Engineer: What surface does this nanobody cover on its target, a PqqD family chaperone of lasso peptide biosynthesis from Gammaproteobacteria?

Target: MLNINKTIKRTEGIVEVVIDGELVMMSIENGAYYGLDTVASRVWELIEKPQTIKAICEQLLEEFDVTKEQCLEDIFTFLNSMDEQKVIDIVN

Starting nanobody: QVQLVESGGGVVQPGRSLRLSCAASGSNTSDYIMGWYRQAPGKQRELVASIFHGASMKNYADSVKGRFTISRDNSKNTMYLQMNSLKPEDTAVYYCYAFDSDDDDDLYKFGPAYWGQGTQVTVSS

Predicted starting complex, target first:
Amino acid sequence: MLNINKTIKRTEGIVEVVIDGELVMMSIENGAYYGLDTVASRVWELIEKPQTIKAICEQLLEEFDVTKEQCLEDIFTFLNSMDEQKVIDIVN
Amino acid sequence: QVQLVESGGGVVQPGRSLRLSCAASGSNTSDYIMGWYRQAPGKQRELVASIFHGASMKNYADSVKGRFTISRDNSKNTMYLQMNSLKPEDTAVYYCYAFDSDDDDDLYKFGPAYWGQGTQVTVSS
Repeated sequence: MLNINKTIKRTEGIVEVVIDGELVMMSIENGAYYGLDTVASRVWELIEKPQTIKAICEQLLEEFDVTKEQCLEDIFTFLNSMDEQKVIDIVN
Repeated sequence: QVQLVESGGGVVQPGRSLRLSCAASGSNTSDYIMGWYRQAPGKQRELVASIFHGASMKNYADSVKGRFTISRDNSKNTMYLQMNSLKPEDTAVYYCYAFDSDDDDDLYKFGPAYWGQGTQVTVSS
């Protein structure tokens, strides 16, 4: 179960492509691409270096008009999906 | 399923030109997003150029703007990278990639991506 103290980092080998201002990621290892919406793209930018979920949420709350509860719900949903796809690694 | 085969790499002196080709087979790729990335020894993979909306939209890495030109000949199902004014830092294995983008999908989308075996470009005196 994810919690705010977990640290998120990018899996190695992901190649990024910007199409019409949107970020698309490719995993050579997975043979797949992933398109990210605006909020998800911002999360991806924030984990260029490993970051805690708490830090990610704090930054998103400054940039987007969203409640803390909704922000955490959206972040956990997104990160669980990315973890399932092996696009991120969860580090303590 | 799509298979991509790169060609046109080689060893050249600084300031010279090369043209890379990426031939696609298995499906028509005229509507795919395609492009090139490269990887030098000990370096991370770097996006070089992309082409989409047929051949009407093109993006380039800052490091190659003005020197490299991406293009596509849909009648031959082939993408090209014209590399002019080559520099030693352009030395890398160059890979083409392709994926079929669906612009109307949900929060995020995923699907298969394809890439070739790579072609070596070496720029040295």

Analyst: Mainly strands spanning target Val15 to Leu36, plus a helical patch around Phe78. All structures and binding outcomes here are computed, not measured. Numbering is sequential along each chain, rather than by an antibody scheme. Each mutant alters the baseline, the best binder so far.

Engineer: In CDR3, Leu107 grazes target Gly35 and Asp37, while Ala113 rests on target Met26 and Ala32 and bonds to Gly31 through the backbone. Does p.Leu107Ile/p.Ala113Thr improve recognition?

Analyst: No, predicted recognition worsens, and no reliable binding arrangement emerges. Both new side chains branch near the backbone and may fit poorly.

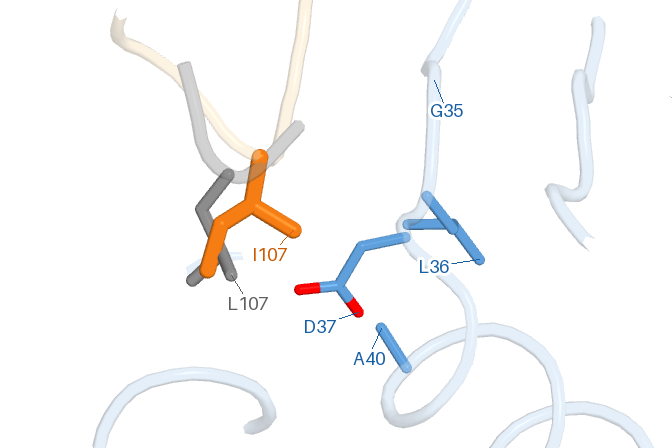
The p.Leu107Ile site beside target Gly35 and Asp37, with the old side chain gray, the new one orange and target residues blue. Dashes in these pictures mark polar contacts in a single prediction; the discussion ignores those that don't recur across predictions.

Engineer: CDR3's Tyr97, like Ala113, touches target Met26. Which way does p.Tyr97Phe/p.Ala113Leu shift affinity?

Analyst: Upward; affinity likely rises, and this becomes the baseline. Phe97 keeps that contact, while Leu113 retains the backbone bond and adds packing against target Ile28 and Gly31. Binder Phe99 also reaches target Ile19. Fuller coverage of a hydrophobic patch may explain the gain.

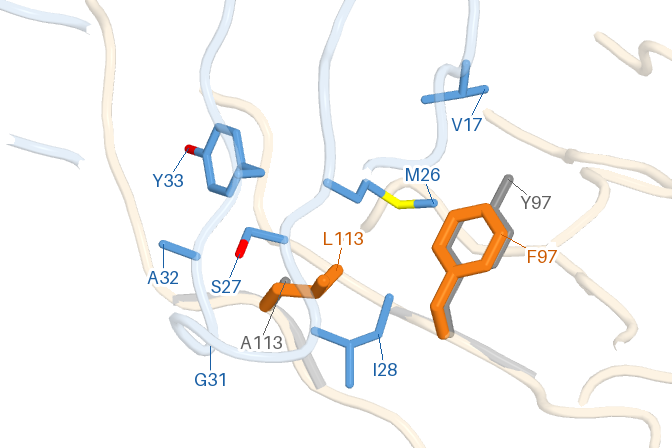
The p.Tyr97Phe/p.Ala113Leu sites with target Val17, Met26, Ile28 and Ala32.

Engineer: In CDR3, Ser101 brushes target Tyr33, and Lys109 pairs backbones with target Gly35. Should p.Ser101Asn/p.Lys109His keep, gain or lose binding?

Analyst: It is likely to gain binding, and both mutations carry forward. Asn101 makes only light contact. His109 keeps the pairing, adds another hydrogen bond to the same glycine, and lies against target Tyr33 and Gly35. Binder Asp102 and Leu107 gain backbone bonds to target Tyr33 and Asp37 respectively, suggesting a better seated loop, although binder Asp103 nears the like charge of target Glu22.

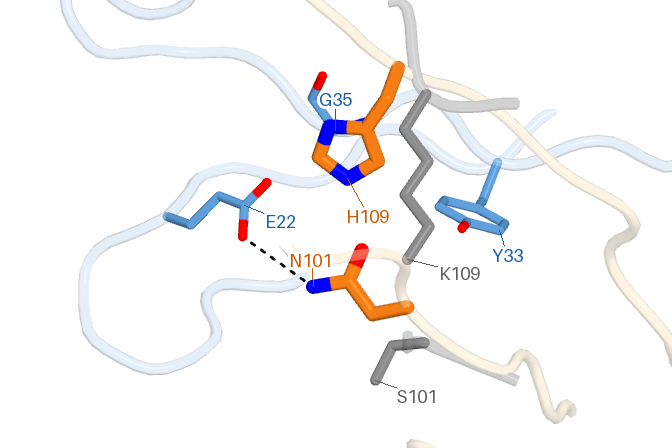
The p.Ser101Asn/p.Lys109His sites with target Glu22, Tyr33 and Gly35.

Engineer: CDR3's Asp106 skims target Asp37. Binder Tyr108 nestles against target Leu36, Phe78, Ser81 and Met82, hydrogen bonding to the serine. Could p.Asp106Ile/p.Tyr108Gly give a tighter hold?

Analyst: No, the predicted hold is far looser. Both new residues merely graze target Gly35, and the backbone bonds from binder Asp102 and Leu107 disappear. Removing the ring probably uncovers the helical patch and slackens the loop.

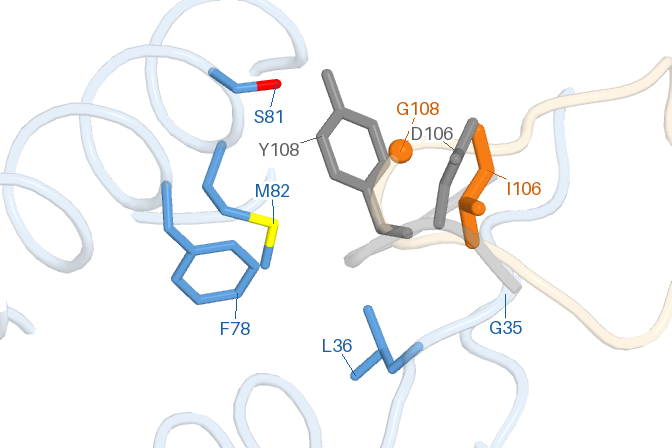
The p.Asp106Ile/p.Tyr108Gly sites with target Leu36, Phe78, Ser81 and Met82.

Engineer: CDR2's Asn59 hydrogen bonds to the backbone of target Val18, and binder Phe97 now touches target Val17 and Met26. Does p.Asn59Tyr/p.Phe97Ile improve recognition?

Analyst: No, modelled recognition worsens sharply. Tyr59 trades the bond for packing against target Val17, and Ile97 hardly reaches target Met26. Binder Arg45 and His53 also lose hydrogen bonds, so the disturbance seems to spread despite some new packing elsewhere.

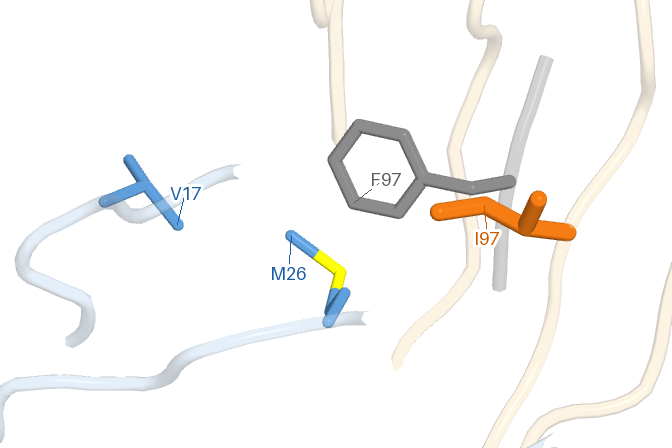
The p.Phe97Ile site with target Val17 and Met26.

Engineer: In CDR3, Phe110 leans on target Tyr34, and Gly111 pairs backbones with target Tyr33. Predict how p.Phe110Asp/p.Gly111Ala shifts affinity.

Analyst: Downward; affinity likely drops steeply. Ala111 keeps the pairing and packs against that tyrosine, but Asp110 finds no lasting partner. A short, charged group is presumably a poor substitute beside an aromatic ring, though the alanine may also cost something.

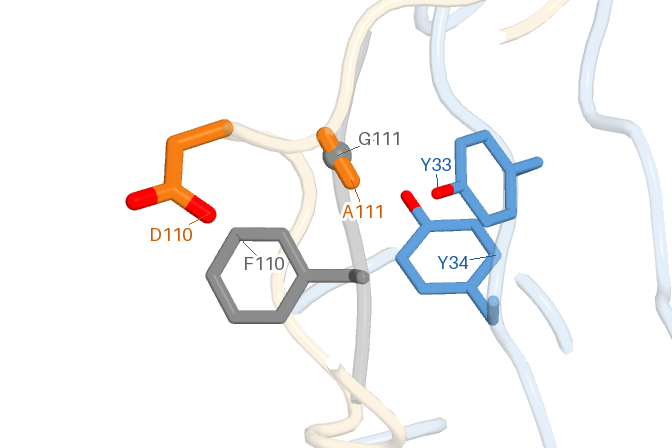
The p.Phe110Asp/p.Gly111Ala sites with target Tyr33 and Tyr34.

Engineer: CDR3's Asp102 bonds through its backbone to target Tyr33, while binder Pro112 skims target Gly31 to Tyr33. Is p.Asp102Glu/p.Pro112Tyr expected to keep, gain or lose binding?

Analyst: It is likely to keep it, and the baseline stands. The contacts are unchanged, plausibly because neither position relies on its side chain to engage the target.

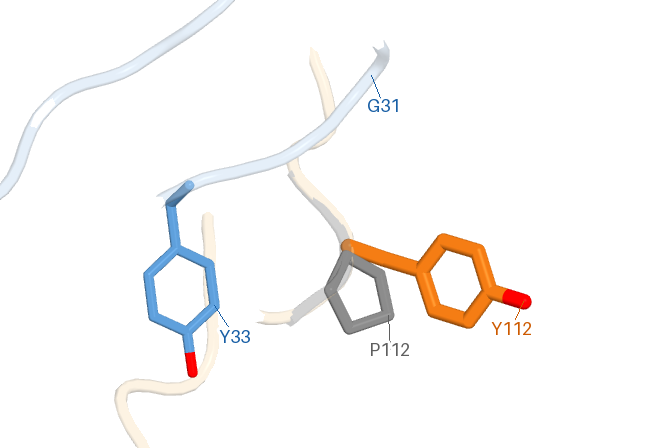
The p.Pro112Tyr site with target Gly31 and Tyr33.

Engineer: Beside that lightly engaged proline, Leu113 covers target Met26, Ile28, Gly31 and Ala32. Could p.Pro112Thr/p.Leu113His tighten the hold?

Analyst: No, a much looser hold is predicted, with no dependable placement of the binder. Since position 112 tolerates tyrosine, suspicion falls mainly on the polar histidine facing a hydrophobic patch.

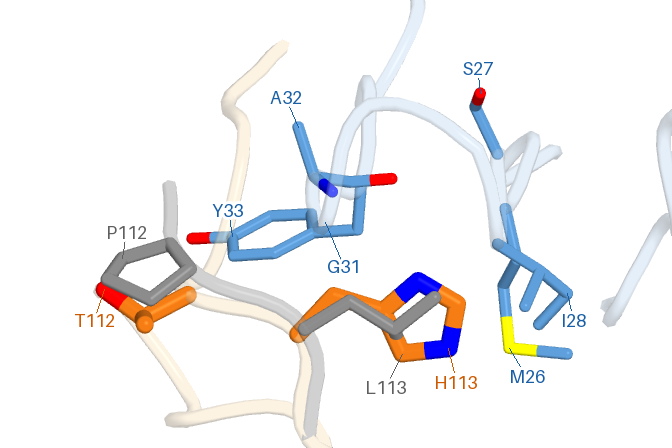
The p.Pro112Thr/p.Leu113His mutant laid onto the baseline pose, with target Met26, Ile28 and Tyr33.

Engineer: CDR3's Asp100 makes a backbone bond to target Tyr33, and Leu113 covers that same patch. Does p.Asp100Glu/p.Leu113Ser improve recognition?

Analyst: No, predicted recognition is far worse. The complex is too uncertain for reading contacts, but serine may be too small and polar to replace leucine.

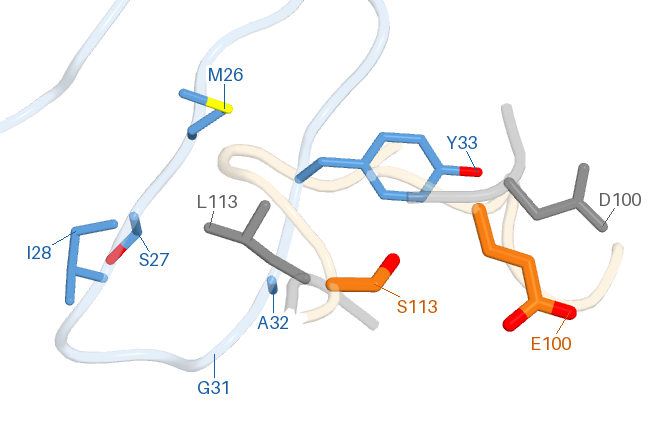
The p.Asp100Glu/p.Leu113Ser mutant laid onto the baseline pose, with target Met26, Ile28 and Tyr33.

Engineer: Take binder Asp102, with its backbone bond, and Leu113, with its nonpolar contacts. Which way does p.Asp102Leu/p.Leu113Arg move affinity?

Analyst: Downward; affinity likely falls a long way. No convincing complex emerges. Burying arginine's charge against target Met26 and Ile28 would probably be costly.

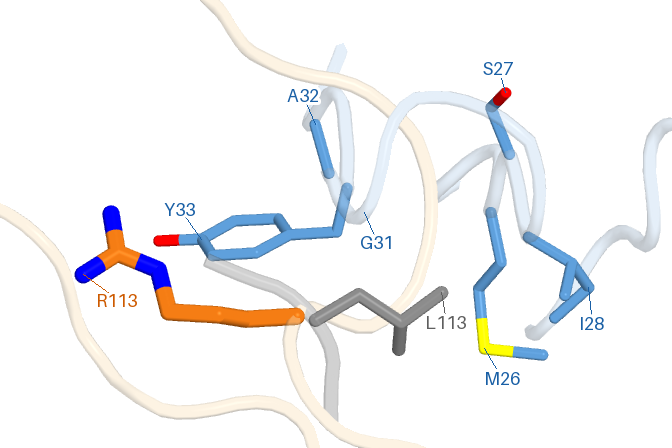
The p.Leu113Arg mutation laid onto the baseline pose, with target Met26, Ile28 and Ala32.

Engineer: CDR3's Phe99 spans target Ile19, Val24, Met26 and Tyr33, while binder His109 engages target Tyr33 and Gly35. Should p.Phe99Met/p.His109Ser keep, gain or lose binding?

Analyst: It is likely to lose binding heavily. Met99 misses target Ile19, and Ser109 retains only the backbone pairing. The binder shifts, and its His53 leaves target Asp20. Either lost ring could be helping to position it.

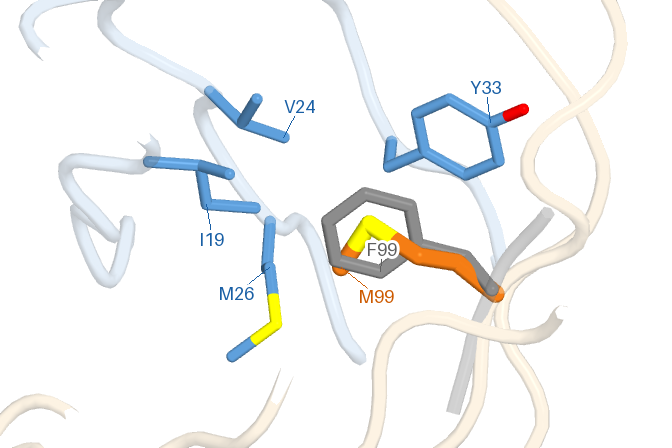
The p.Phe99Met site with target Ile19, Val24, Met26 and Tyr33.

Engineer: Binder Phe99 and Asp100 both meet target Tyr33, by packing and a backbone bond respectively. Could p.Phe99Trp/p.Asp100Thr give a tighter hold?

Analyst: No, the expected hold is far looser, and the binder's placement is unresolved. Tryptophan may be too bulky, or the aspartate may support the loop's shape.

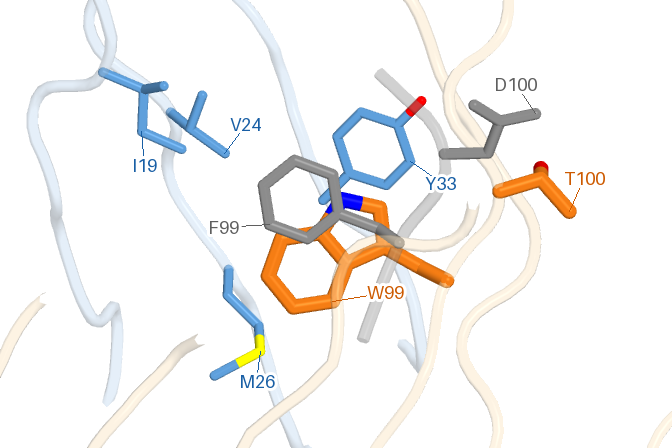
The p.Phe99Trp/p.Asp100Thr sites with target Ile19, Val24, Met26 and Tyr33.

Engineer: Binder Phe99 covers the target's strands, and Tyr108 its helical patch. Does p.Phe99Met/p.Tyr108Asp improve recognition?

Analyst: No, computed recognition worsens greatly. Met99 again misses target Ile19, Asp108 only brushes target Gly35, and binder Phe97 loses target Val17. Weaker hydrophobic packing on both surfaces is the likely cause.

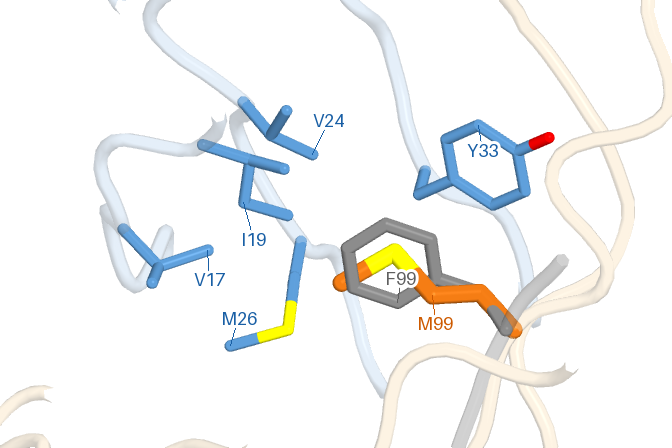
The p.Phe99Met site with target Val17, Ile19, Val24, Met26 and Tyr33.

Engineer: Binder Phe97 contacts target Val17 and Met26, and Gly111 pairs with target Tyr33. In which direction does p.Phe97Tyr/p.Gly111Ala shift affinity?

Analyst: Downward; affinity likely drops. Tyr97 keeps only the methionine contact, while Ala111 retains its bond and adds packing against target Tyr33. The hydroxyl may suit this nonpolar spot poorly, or the added methyl may strain the paired backbones.

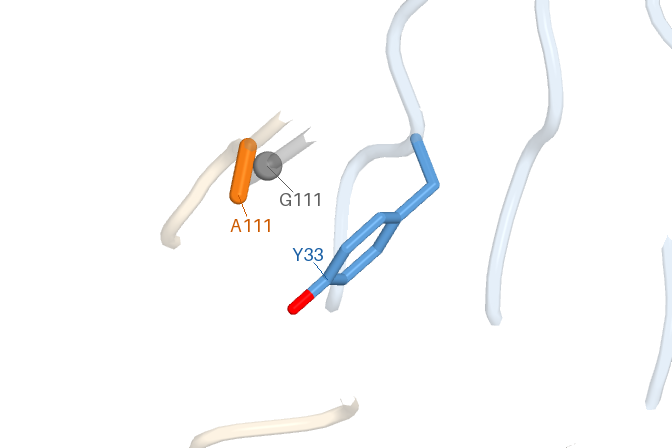
The p.Gly111Ala site with target Tyr33.

Engineer: Binder Phe97 and Leu113 share target Met26. Would p.Phe97Trp/p.Leu113Asn keep, gain or lose binding?

Analyst: A large loss is likely, with no trustworthy geometry to inspect. An oversized ring, a polar amide on the hydrophobic patch, or both could be responsible.

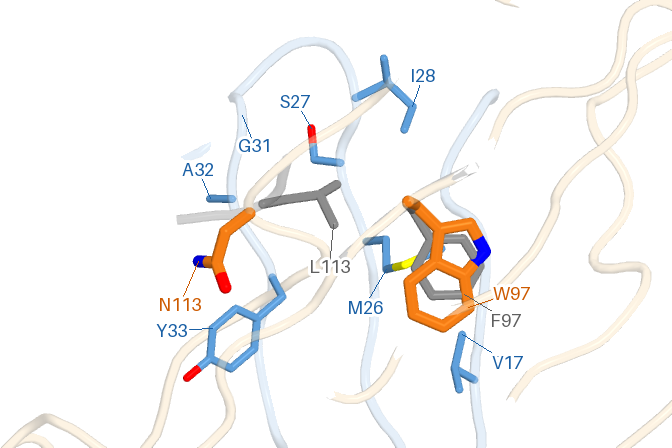
The p.Phe97Trp/p.Leu113Asn mutant laid onto the baseline pose, with target Val17, Met26 and Ile28.

Engineer: CDR1's Ile33 touches target Ile19, and CDR3's Phe110 rests on target Tyr34. Could p.Ile33Val/p.Phe110Met tighten the hold?

Analyst: Yes, a tighter hold is predicted, and both mutations stay. Both contacts persist, Met110 also reaches target Gln85, and binder Leu107 gains target Thr77. Flexible methionine may fit better between strand and helix, though valine's share cannot be separated.

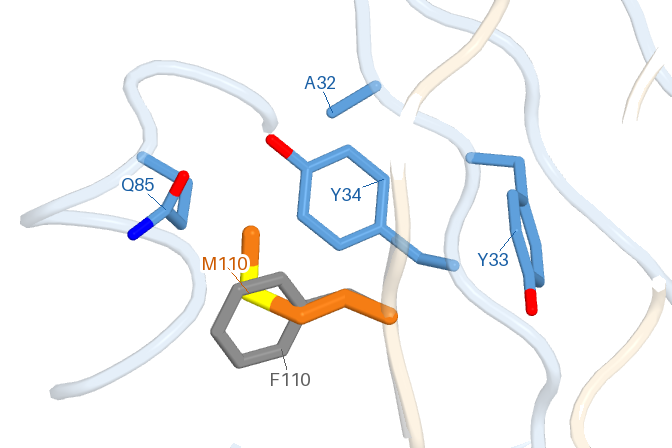
The p.Phe110Met site with target Tyr34 and Gln85.

Engineer: Which design is best overall?

Analyst: The one carrying p.Ile33Val/p.Tyr97Phe/p.Ser101Asn/p.Lys109His/p.Phe110Met/p.Ala113Leu. It is predicted to bind far better than the start, with a confidently modelled interface.

Its sequence: QVQLVESGGGVVQPGRSLRLSCAASGSNTSDYVMGWYRQAPGKQRELVASIFHGASMKNYADSVKGRFTISRDNSKNTMYLQMNSLKPEDTAVYYCFAFDNDDDDDLYHMGPLYWGQGTQVTVSS

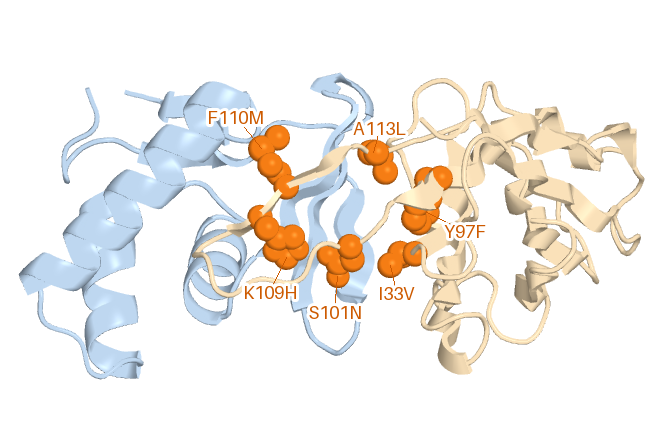
The whole final complex, with the target pale blue, the binder pale orange and side chains differing from the start as orange spheres.

Engineer: What does this target want from a binder?

Analyst: The predictions favor a CDR3 that pairs backbones with target Gly31, Tyr33, Gly35 and Asp37, flanked by well-sized hydrophobic side chains. On the binder, that means Phe97, Phe99 and Leu113 around target Met26, an aromatic Tyr108 against the helical patch, and a nonpolar residue such as Met110 on target Tyr34. Binder His109 and Gly111 suit the paired stretch, while Arg45, His53 and Asn59 supply polar contacts outside CDR3. Binder positions 102 and 112 show some tolerance.

Because the mutations come in pairs, individual preferences remain inferences. Still, the predictions argue against polar or charged residues at binder position 113, aspartate at 108 or 110, glycine at 108, alanine at 111, and enlarging or removing the rings at 97 and 99.